Researcher: The target is an ADF-H domain-containing protein from Spiruromorpha, possibly just one domain of it. Its site mixes oily side chains, exposed loop backbone and charges of both signs, so a binder has to cover the greasy parts without stranding polar groups.

The target sequence is: MLIKGLFLPIFDWTVHGAVEMGTLKICAVPADVKDELERFRFSRKRSTNALILKIDPVKQLIVLDRKLENCDPSVISDELPVQQPRYIVISYERVHDDGRLSYPLCLILYSPPGCCPQLRVMYAGSRNNLAKECQLNKNLEIREADELTKELLESKL

The starting design, a 66-residue minibinder, is: QRISEARRKELKARLKDLDTATKTLVDEAWERNGIEGGDPEYTEEESNLHFRLYVNITKVEDELKQ

Folding the sequences together gives this model.
Amino acid sequence: MLIKGLFLPIFDWTVHGAVEMGTLKICAVPADVKDELERFRFSRKRSTNALILKIDPVKQLIVLDRKLENCDPSVISDELPVQQPRYIVISYERVHDDGRLSYPLCLILYSPPGCCPQLRVMYAGSRNNLAKECQLNKNLEIREADELTKELLESKL
Amino acid sequence: QRISEARRKELKARLKDLDTATKTLVDEAWERNGIEGGDPEYTEEESNLHFRLYVNITKVEDELKQ
Repeated sequence: MLIKGLFLPIFDWTVHGAVEMGTLKICAVPADVKDELERFRFSRKRSTNALILKIDPVKQLIVLDRKLENCDPSVISDELPVQQPRYIVISYERVHDDGRLSYPLCLILYSPPGCCPQLRVMYAGSRNNLAKECQLNKNLEIREADELTKELLESKL
Repeated sequence: QRISEARRKELKARLKDLDTATKTLVDEAWERNGIEGGDPEYTEEESNLHFRLYVNITKVEDELKQ
């Protein structure tokens, strides 16, 4: 099957590296990512921080994509691919009306409208296990990167 | 397993081509049966190609981390 004007690069790259379409199963969180999540949970950094995670569909594993420190939600939003899903683990610096600071943790599934259907299923299916590994009670789903705002986080956290 | 600068440049160009191919696939599916704010409906061939594009993007990204 040909896609307009893109036949040769796609065809050439898939000749020897073709991967069978993955089965629908829960992707594992490998030990190095578990260690990173643990370090993230117990960080004493007084700022908004985030981990962006993705699924490796060949290995059926959740892997670290990006680590962001001292970031606005808009910085996190800018790191999200337009057509690919991601998980975001955020520690959000919340200033309460009385001046008290807190750092609520949240798992966010970013599931954009144009992403691959098989990936959408893999991300949706693996979300609860990842939330358990992060020891998080709060998780959210967004469909557009620009939904990730200070306003959203403060309304839901 | 460090990659050369020439290889790195080639991989970045391939990543850009893969991203463009993905966008083209999504745009064509959208033109066929997309609803504003909803997901496009993919044919089986488009869905399989989209997945293969993601797999290849992942491999390129992993090699670029070396």

How does it sit?

Modeller: All structures and outcomes here are computed by a prediction model, not measured in an assay. The binder uses two helices and their connecting loop. Helix 1 lies against target I3, L6 and W13, the loop meets target P113 and G114, and helix 2 sets F51 and Y54 against target P57 and L119. Each candidate is compared with the baseline, the best design so far.

Researcher: What does D19N/K23R, in helix 1, do?

Modeller: Predicted binding is stronger, and this becomes the baseline. Position 19 has no stable contact either way, and R23 only grazes target Q83. Elsewhere, binder A21 gains packing on target L8, D39 a hydrogen bond to the target G114 backbone, and K59 a salt bridge with target D12. The benefit may be indirect, and neither substitution can be credited alone.

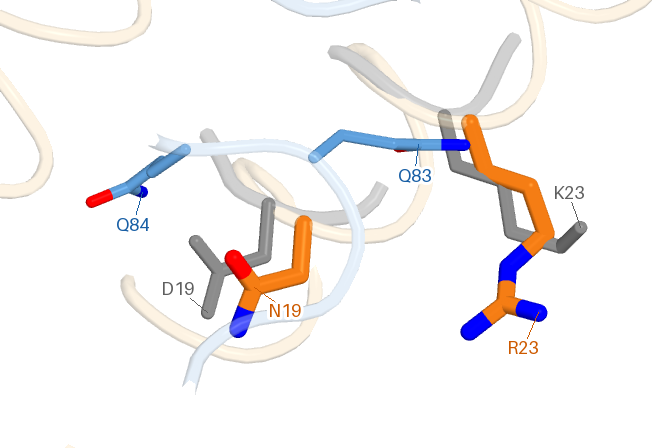
D19N/K23R near target Q83 and Q84, with old side chains gray, new ones orange and target residues blue. Dashes in these pictures mark polar contacts in a single prediction; the text goes by what most predictions agree on, which may be fewer bonds.

Researcher: And T58Q, in helix 2?

Modeller: Predicted binding is about the same, so T58 stays. Threonine just reaches target K54, whereas the longer glutamine hydrogen-bonds to target K54, Q84 and R86. Binder E61 loses its salt bridge with that lysine, however, so the gains and losses may cancel.

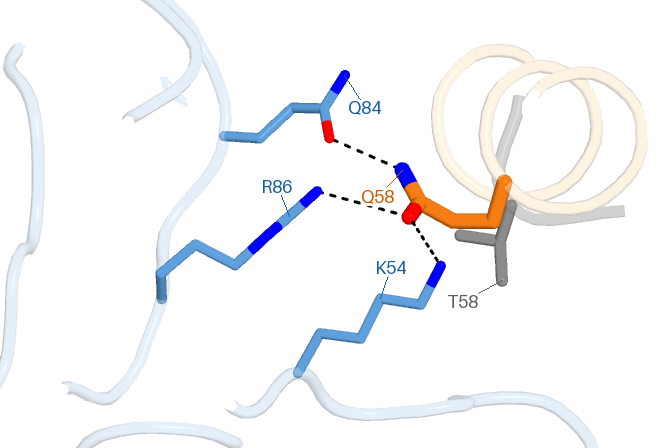
T58Q with target K54, Q84 and R86.

Researcher: How about S47T, earlier in that helix?

Modeller: It makes no real difference to predicted binding and is not kept. Both side chains only brush target C116 and Q118, so the extra methyl group seems to have little to press against.

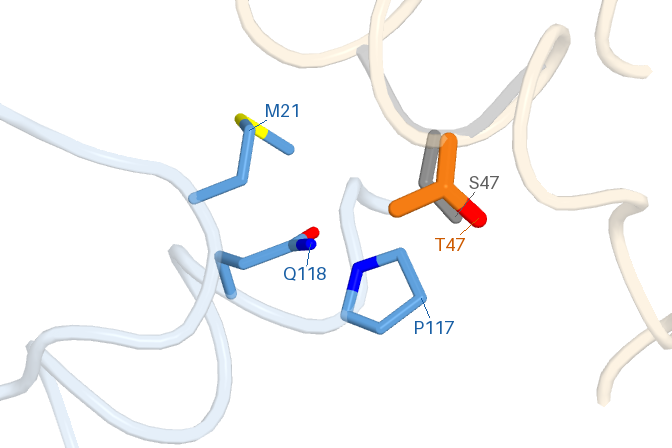
S47T with target M21, P117 and Q118.

Researcher: What about reversing a charge in helix 2 with R52E?

Modeller: The candidate is predicted to bind more strongly and becomes the baseline. Arginine packed on target W13 and H16, while glutamate only skims target T14 and H16 in this model. Binder N48 gains a hydrogen bond to target Q118, but other contacts are lost, so the contacts don't clearly explain the gain.

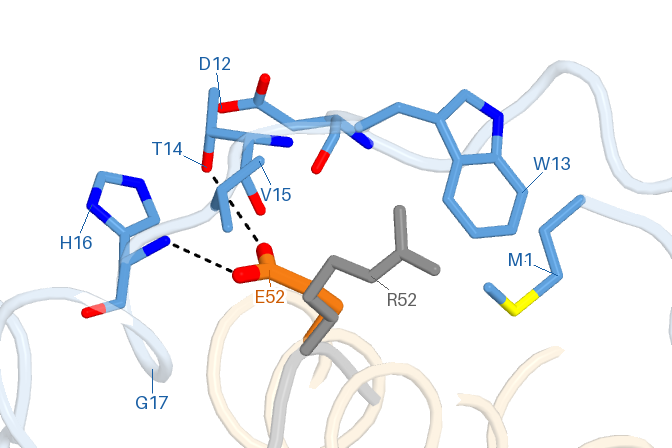
R52E beside target W13, T14, V15 and H16.

Researcher: What happens with W30R, in helix 1?

Modeller: Stronger binding is predicted, so R30 is carried forward. Tryptophan packed on target P113; arginine only touches it lightly, along with target Q83 and G114. Binder D39 now packs on P113 instead. Removing the bulky ring may let the binder's loop settle there.

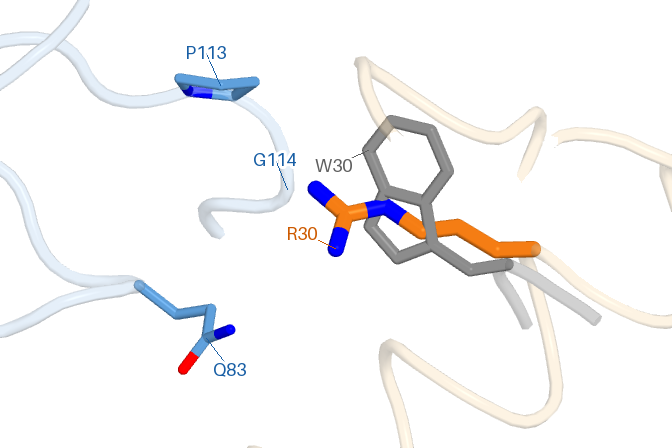
W30R with target Q83, P113 and G114.

Researcher: How does R23K/E52R, one substitution in each helix, fare?

Modeller: Predicted binding is far weaker, and the baseline stands. Lysine grazes target Q83 just as arginine did. In the current baseline, E52 packs on target W13 and H16 and hydrogen-bonds to the H16 backbone, whereas R52 holds no lasting contact. That loss may contribute, but the pair doesn't separate the two effects.

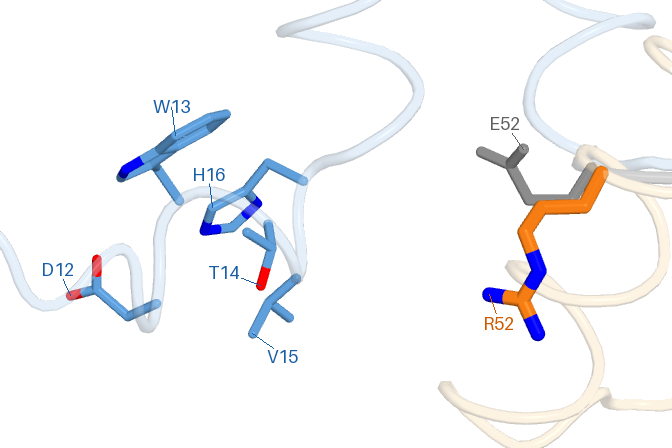
E52R beside target W13, T14, V15 and H16.

Researcher: And A21W/N56M, again across both helices?

Modeller: This pair is predicted to bind much more weakly and is dropped. W21 keeps alanine's contact with target L8 and adds L6, while M56 packs on target F11 as asparagine did. Binder H50, though, loses its hydrogen bond to the target G114 backbone. The larger side chains may disturb how the binder seats, despite the added hydrophobic contact.

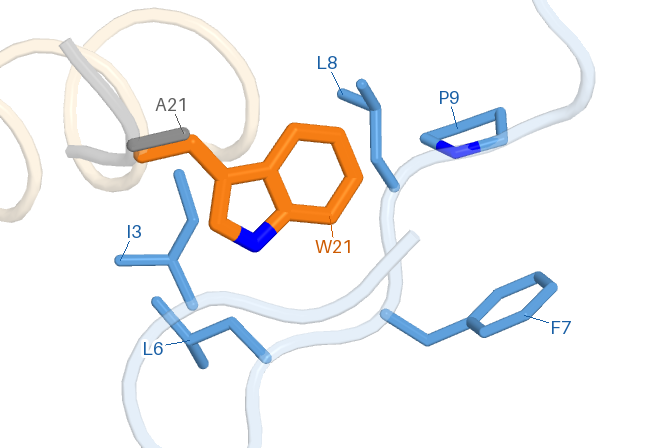
A21W with target I3, L6 and L8.

Researcher: What does T20A/E28Q do to helix 1's hold?

Modeller: Predicted binding hardly moves, so neither is kept. Alanine gives up threonine's faint contact with target L6, and Q28 only brushes target K4, on which glutamate packed. Both positions look peripheral.

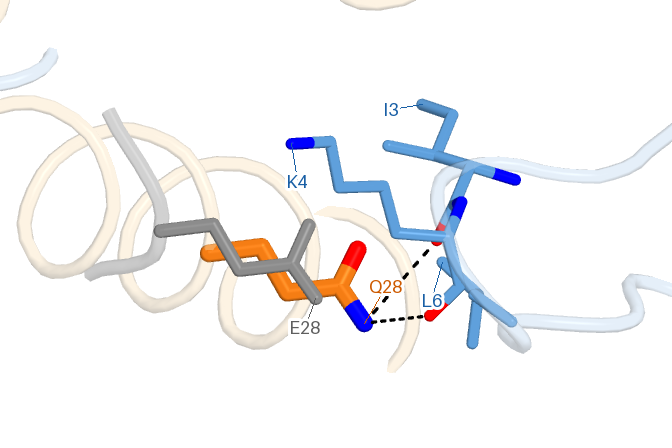
E28Q with target I3, K4 and L6.

Researcher: How about E31W in helix 1 with E52H in helix 2?

Modeller: Much weaker binding is predicted, and the baseline holds. Position 31 makes no persistent contact with either side chain. H52 packs on target F11 instead of W13 and H16. Hydrogen bonds from binder H50 to target G114 and from binder Y54 to target Y123 also disappear, suggesting a wider disturbance that either substitution could cause.

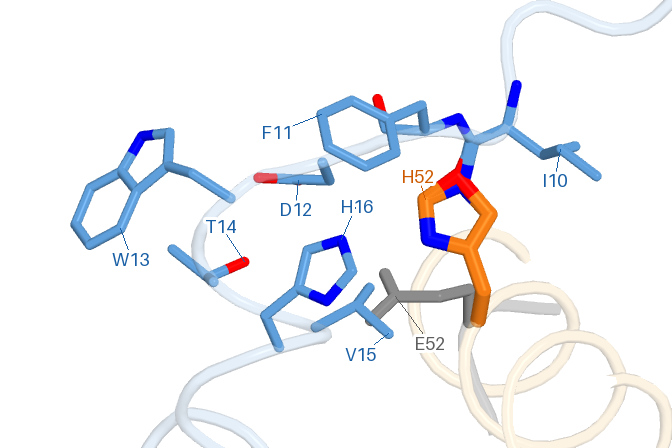
E52H with target F11, W13 and H16.

Researcher: What about D39N in the loop with L53F in helix 2?

Modeller: Predicted binding weakens, so both are discarded. D39 formed salt bridges with target R120 and R143, bonded to the G114 backbone and packed on P113. Neutral asparagine cannot form salt bridges and keeps only a light touch on P113. F53 loses leucine's packing on target W13, and the binder shifts. Either loss could matter.

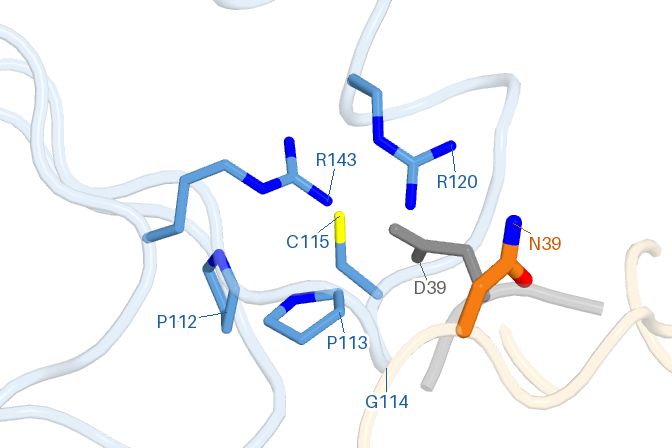
D39N with target P113, G114, R120 and R143.

Researcher: And L18F in helix 1 with E52N?

Modeller: The prediction is weaker binding, leaving the baseline unchanged. L18 packed on target F11, but phenylalanine merely grazes target W13. N52 keeps none of glutamate's contacts, and binder N56 also comes off F11. The hold on this aromatic loop seems to loosen, though the blame can't be divided.

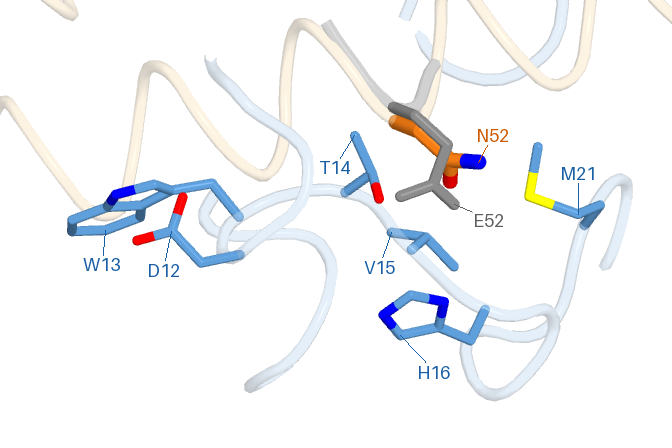
E52N beside target W13, T14 and H16.

Researcher: What does F51G/Y54M, in helix 2, do?

Modeller: Predicted binding falls sharply, and the pair is rejected. F51 packed among target P57, C116, Q118 and L119. Y54 packed on target P57, Q84 and L119 and hydrogen-bonded to Y123 and the I55 backbone. Without these rings the binder cannot be placed reliably, so there are no new contacts to interpret. Together they probably anchor it.

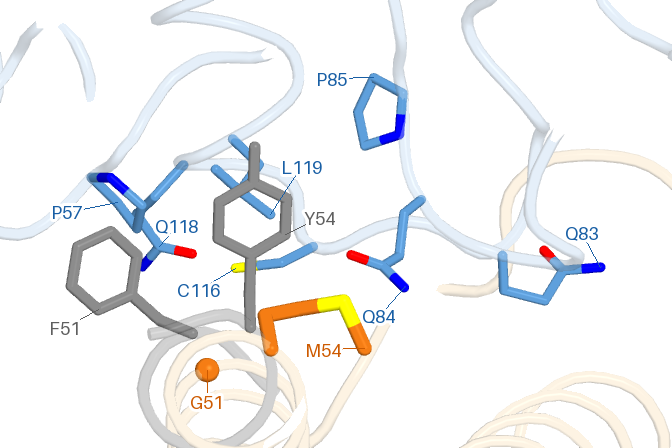
F51G/Y54M with target P57, Q84, C116, Q118 and L119.

Researcher: And L49Y/F51N, in the same helix?

Modeller: It is predicted to bind far more weakly and is not kept. L49 packed on target M1, I3 and W13, where tyrosine finds no stable contact. Small, polar N51 retains only target C116, and the binder moves. This fits a need for well-matched hydrophobic side chains, though neither position is isolated.

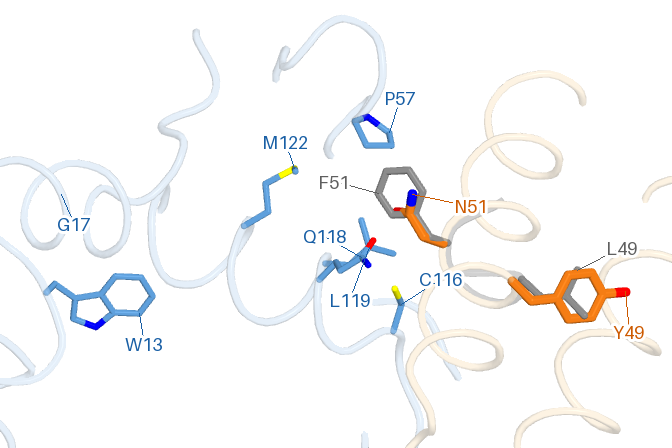
L49Y/F51N with target W13, P57, C116 and L119.

Researcher: What about E28Q by itself?

Modeller: Predicted binding is essentially unchanged, and E28 stays. Glutamine loses the packing on target K4, so that contact and the negative charge appear dispensable.

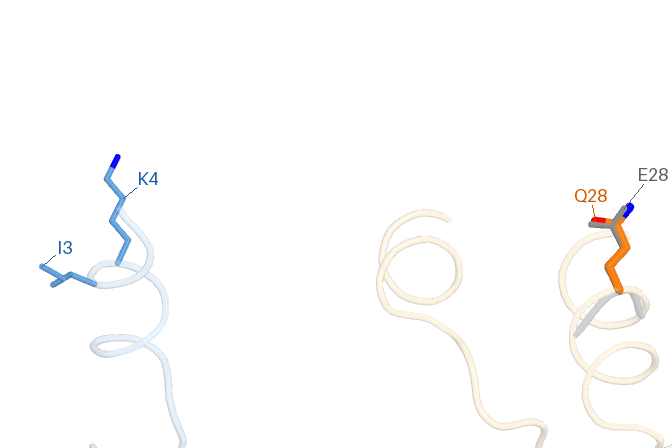
E28Q with target I3 and K4.

Researcher: How does E52R/N56E, in helix 2, compare?

Modeller: It comes out level in predicted binding, so the baseline stays. R52 loses glutamate's contacts with target W13 and H16, and E56 loses asparagine's packing on target F11. The contacts don't explain why this is tolerated. E56 might compensate by restoring a negative charge nearby, but in any case E52 is not indispensable.

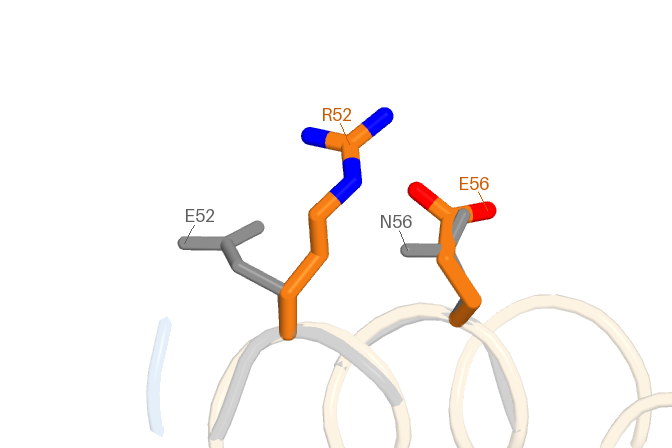
E52R/N56E, with the old binder laid onto the new pose and no target residue close enough to draw.

Researcher: And P40N, in the loop?

Modeller: Predicted binding is much weaker, so proline stays. P40 scarcely touched target G114, and N40 adds a backbone hydrogen bond with target P113. But binder D39 loses its packing on P113 and its bond to G114, and binder Y42 leaves target P117. Proline restricts the backbone, so it probably holds its neighbours in position.

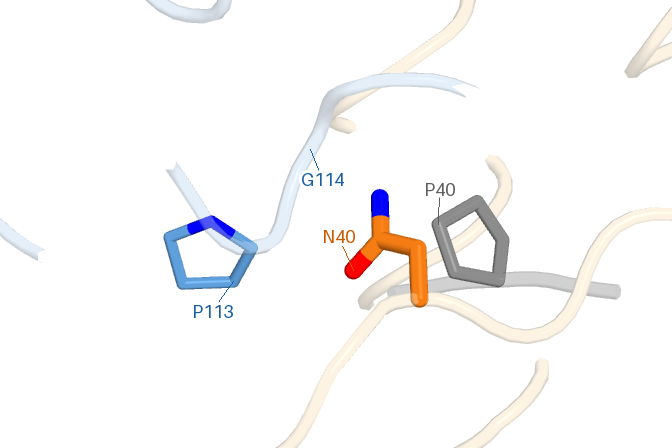
P40N with target P113 and G114.

Researcher: Which design is best overall?

Modeller: The one carrying D19N/K23R/W30R/R52E, with a confidently modelled interface and far stronger predicted binding than the start.

Its sequence is: QRISEARRKELKARLKDLNTATRTLVDEARERNGIEGGDPEYTEEESNLHFELYVNITKVEDELKQ

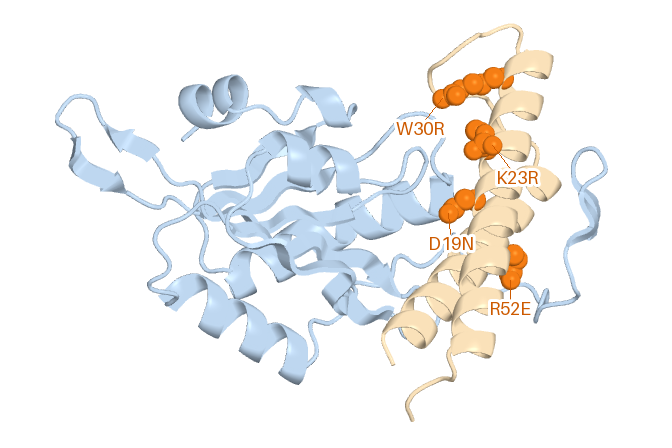
The final complex, with the target pale blue, the binder pale orange and side chains that differ from the start as orange spheres.

Researcher: What does this target want from a binder?

Modeller: The predictions favor aromatic side chains at binder 51 and 54, against target P57 and L119, with the tyrosine also supplying hydrogen bonds. They favor leucines at binder 18, 49 and 53, against target F11, I3 and W13, and an acid at 39 facing target R120 and R143. All those preferences rest on paired substitutions. Single substitutions support proline at 40, arginine over tryptophan at 30, and glutamate over arginine at 52, although that last preference depends on context. Binder 28, 47 and 58 tolerate the polar swaps tried.

Avoid stripping out the central rings, replacing the loop proline, or adding bulk just to gain contact. The predictions favor keeping binder D39, Y42 and H50 seated along the target's P113 to P117 stretch over adding a hydrogen bond that unsettles them.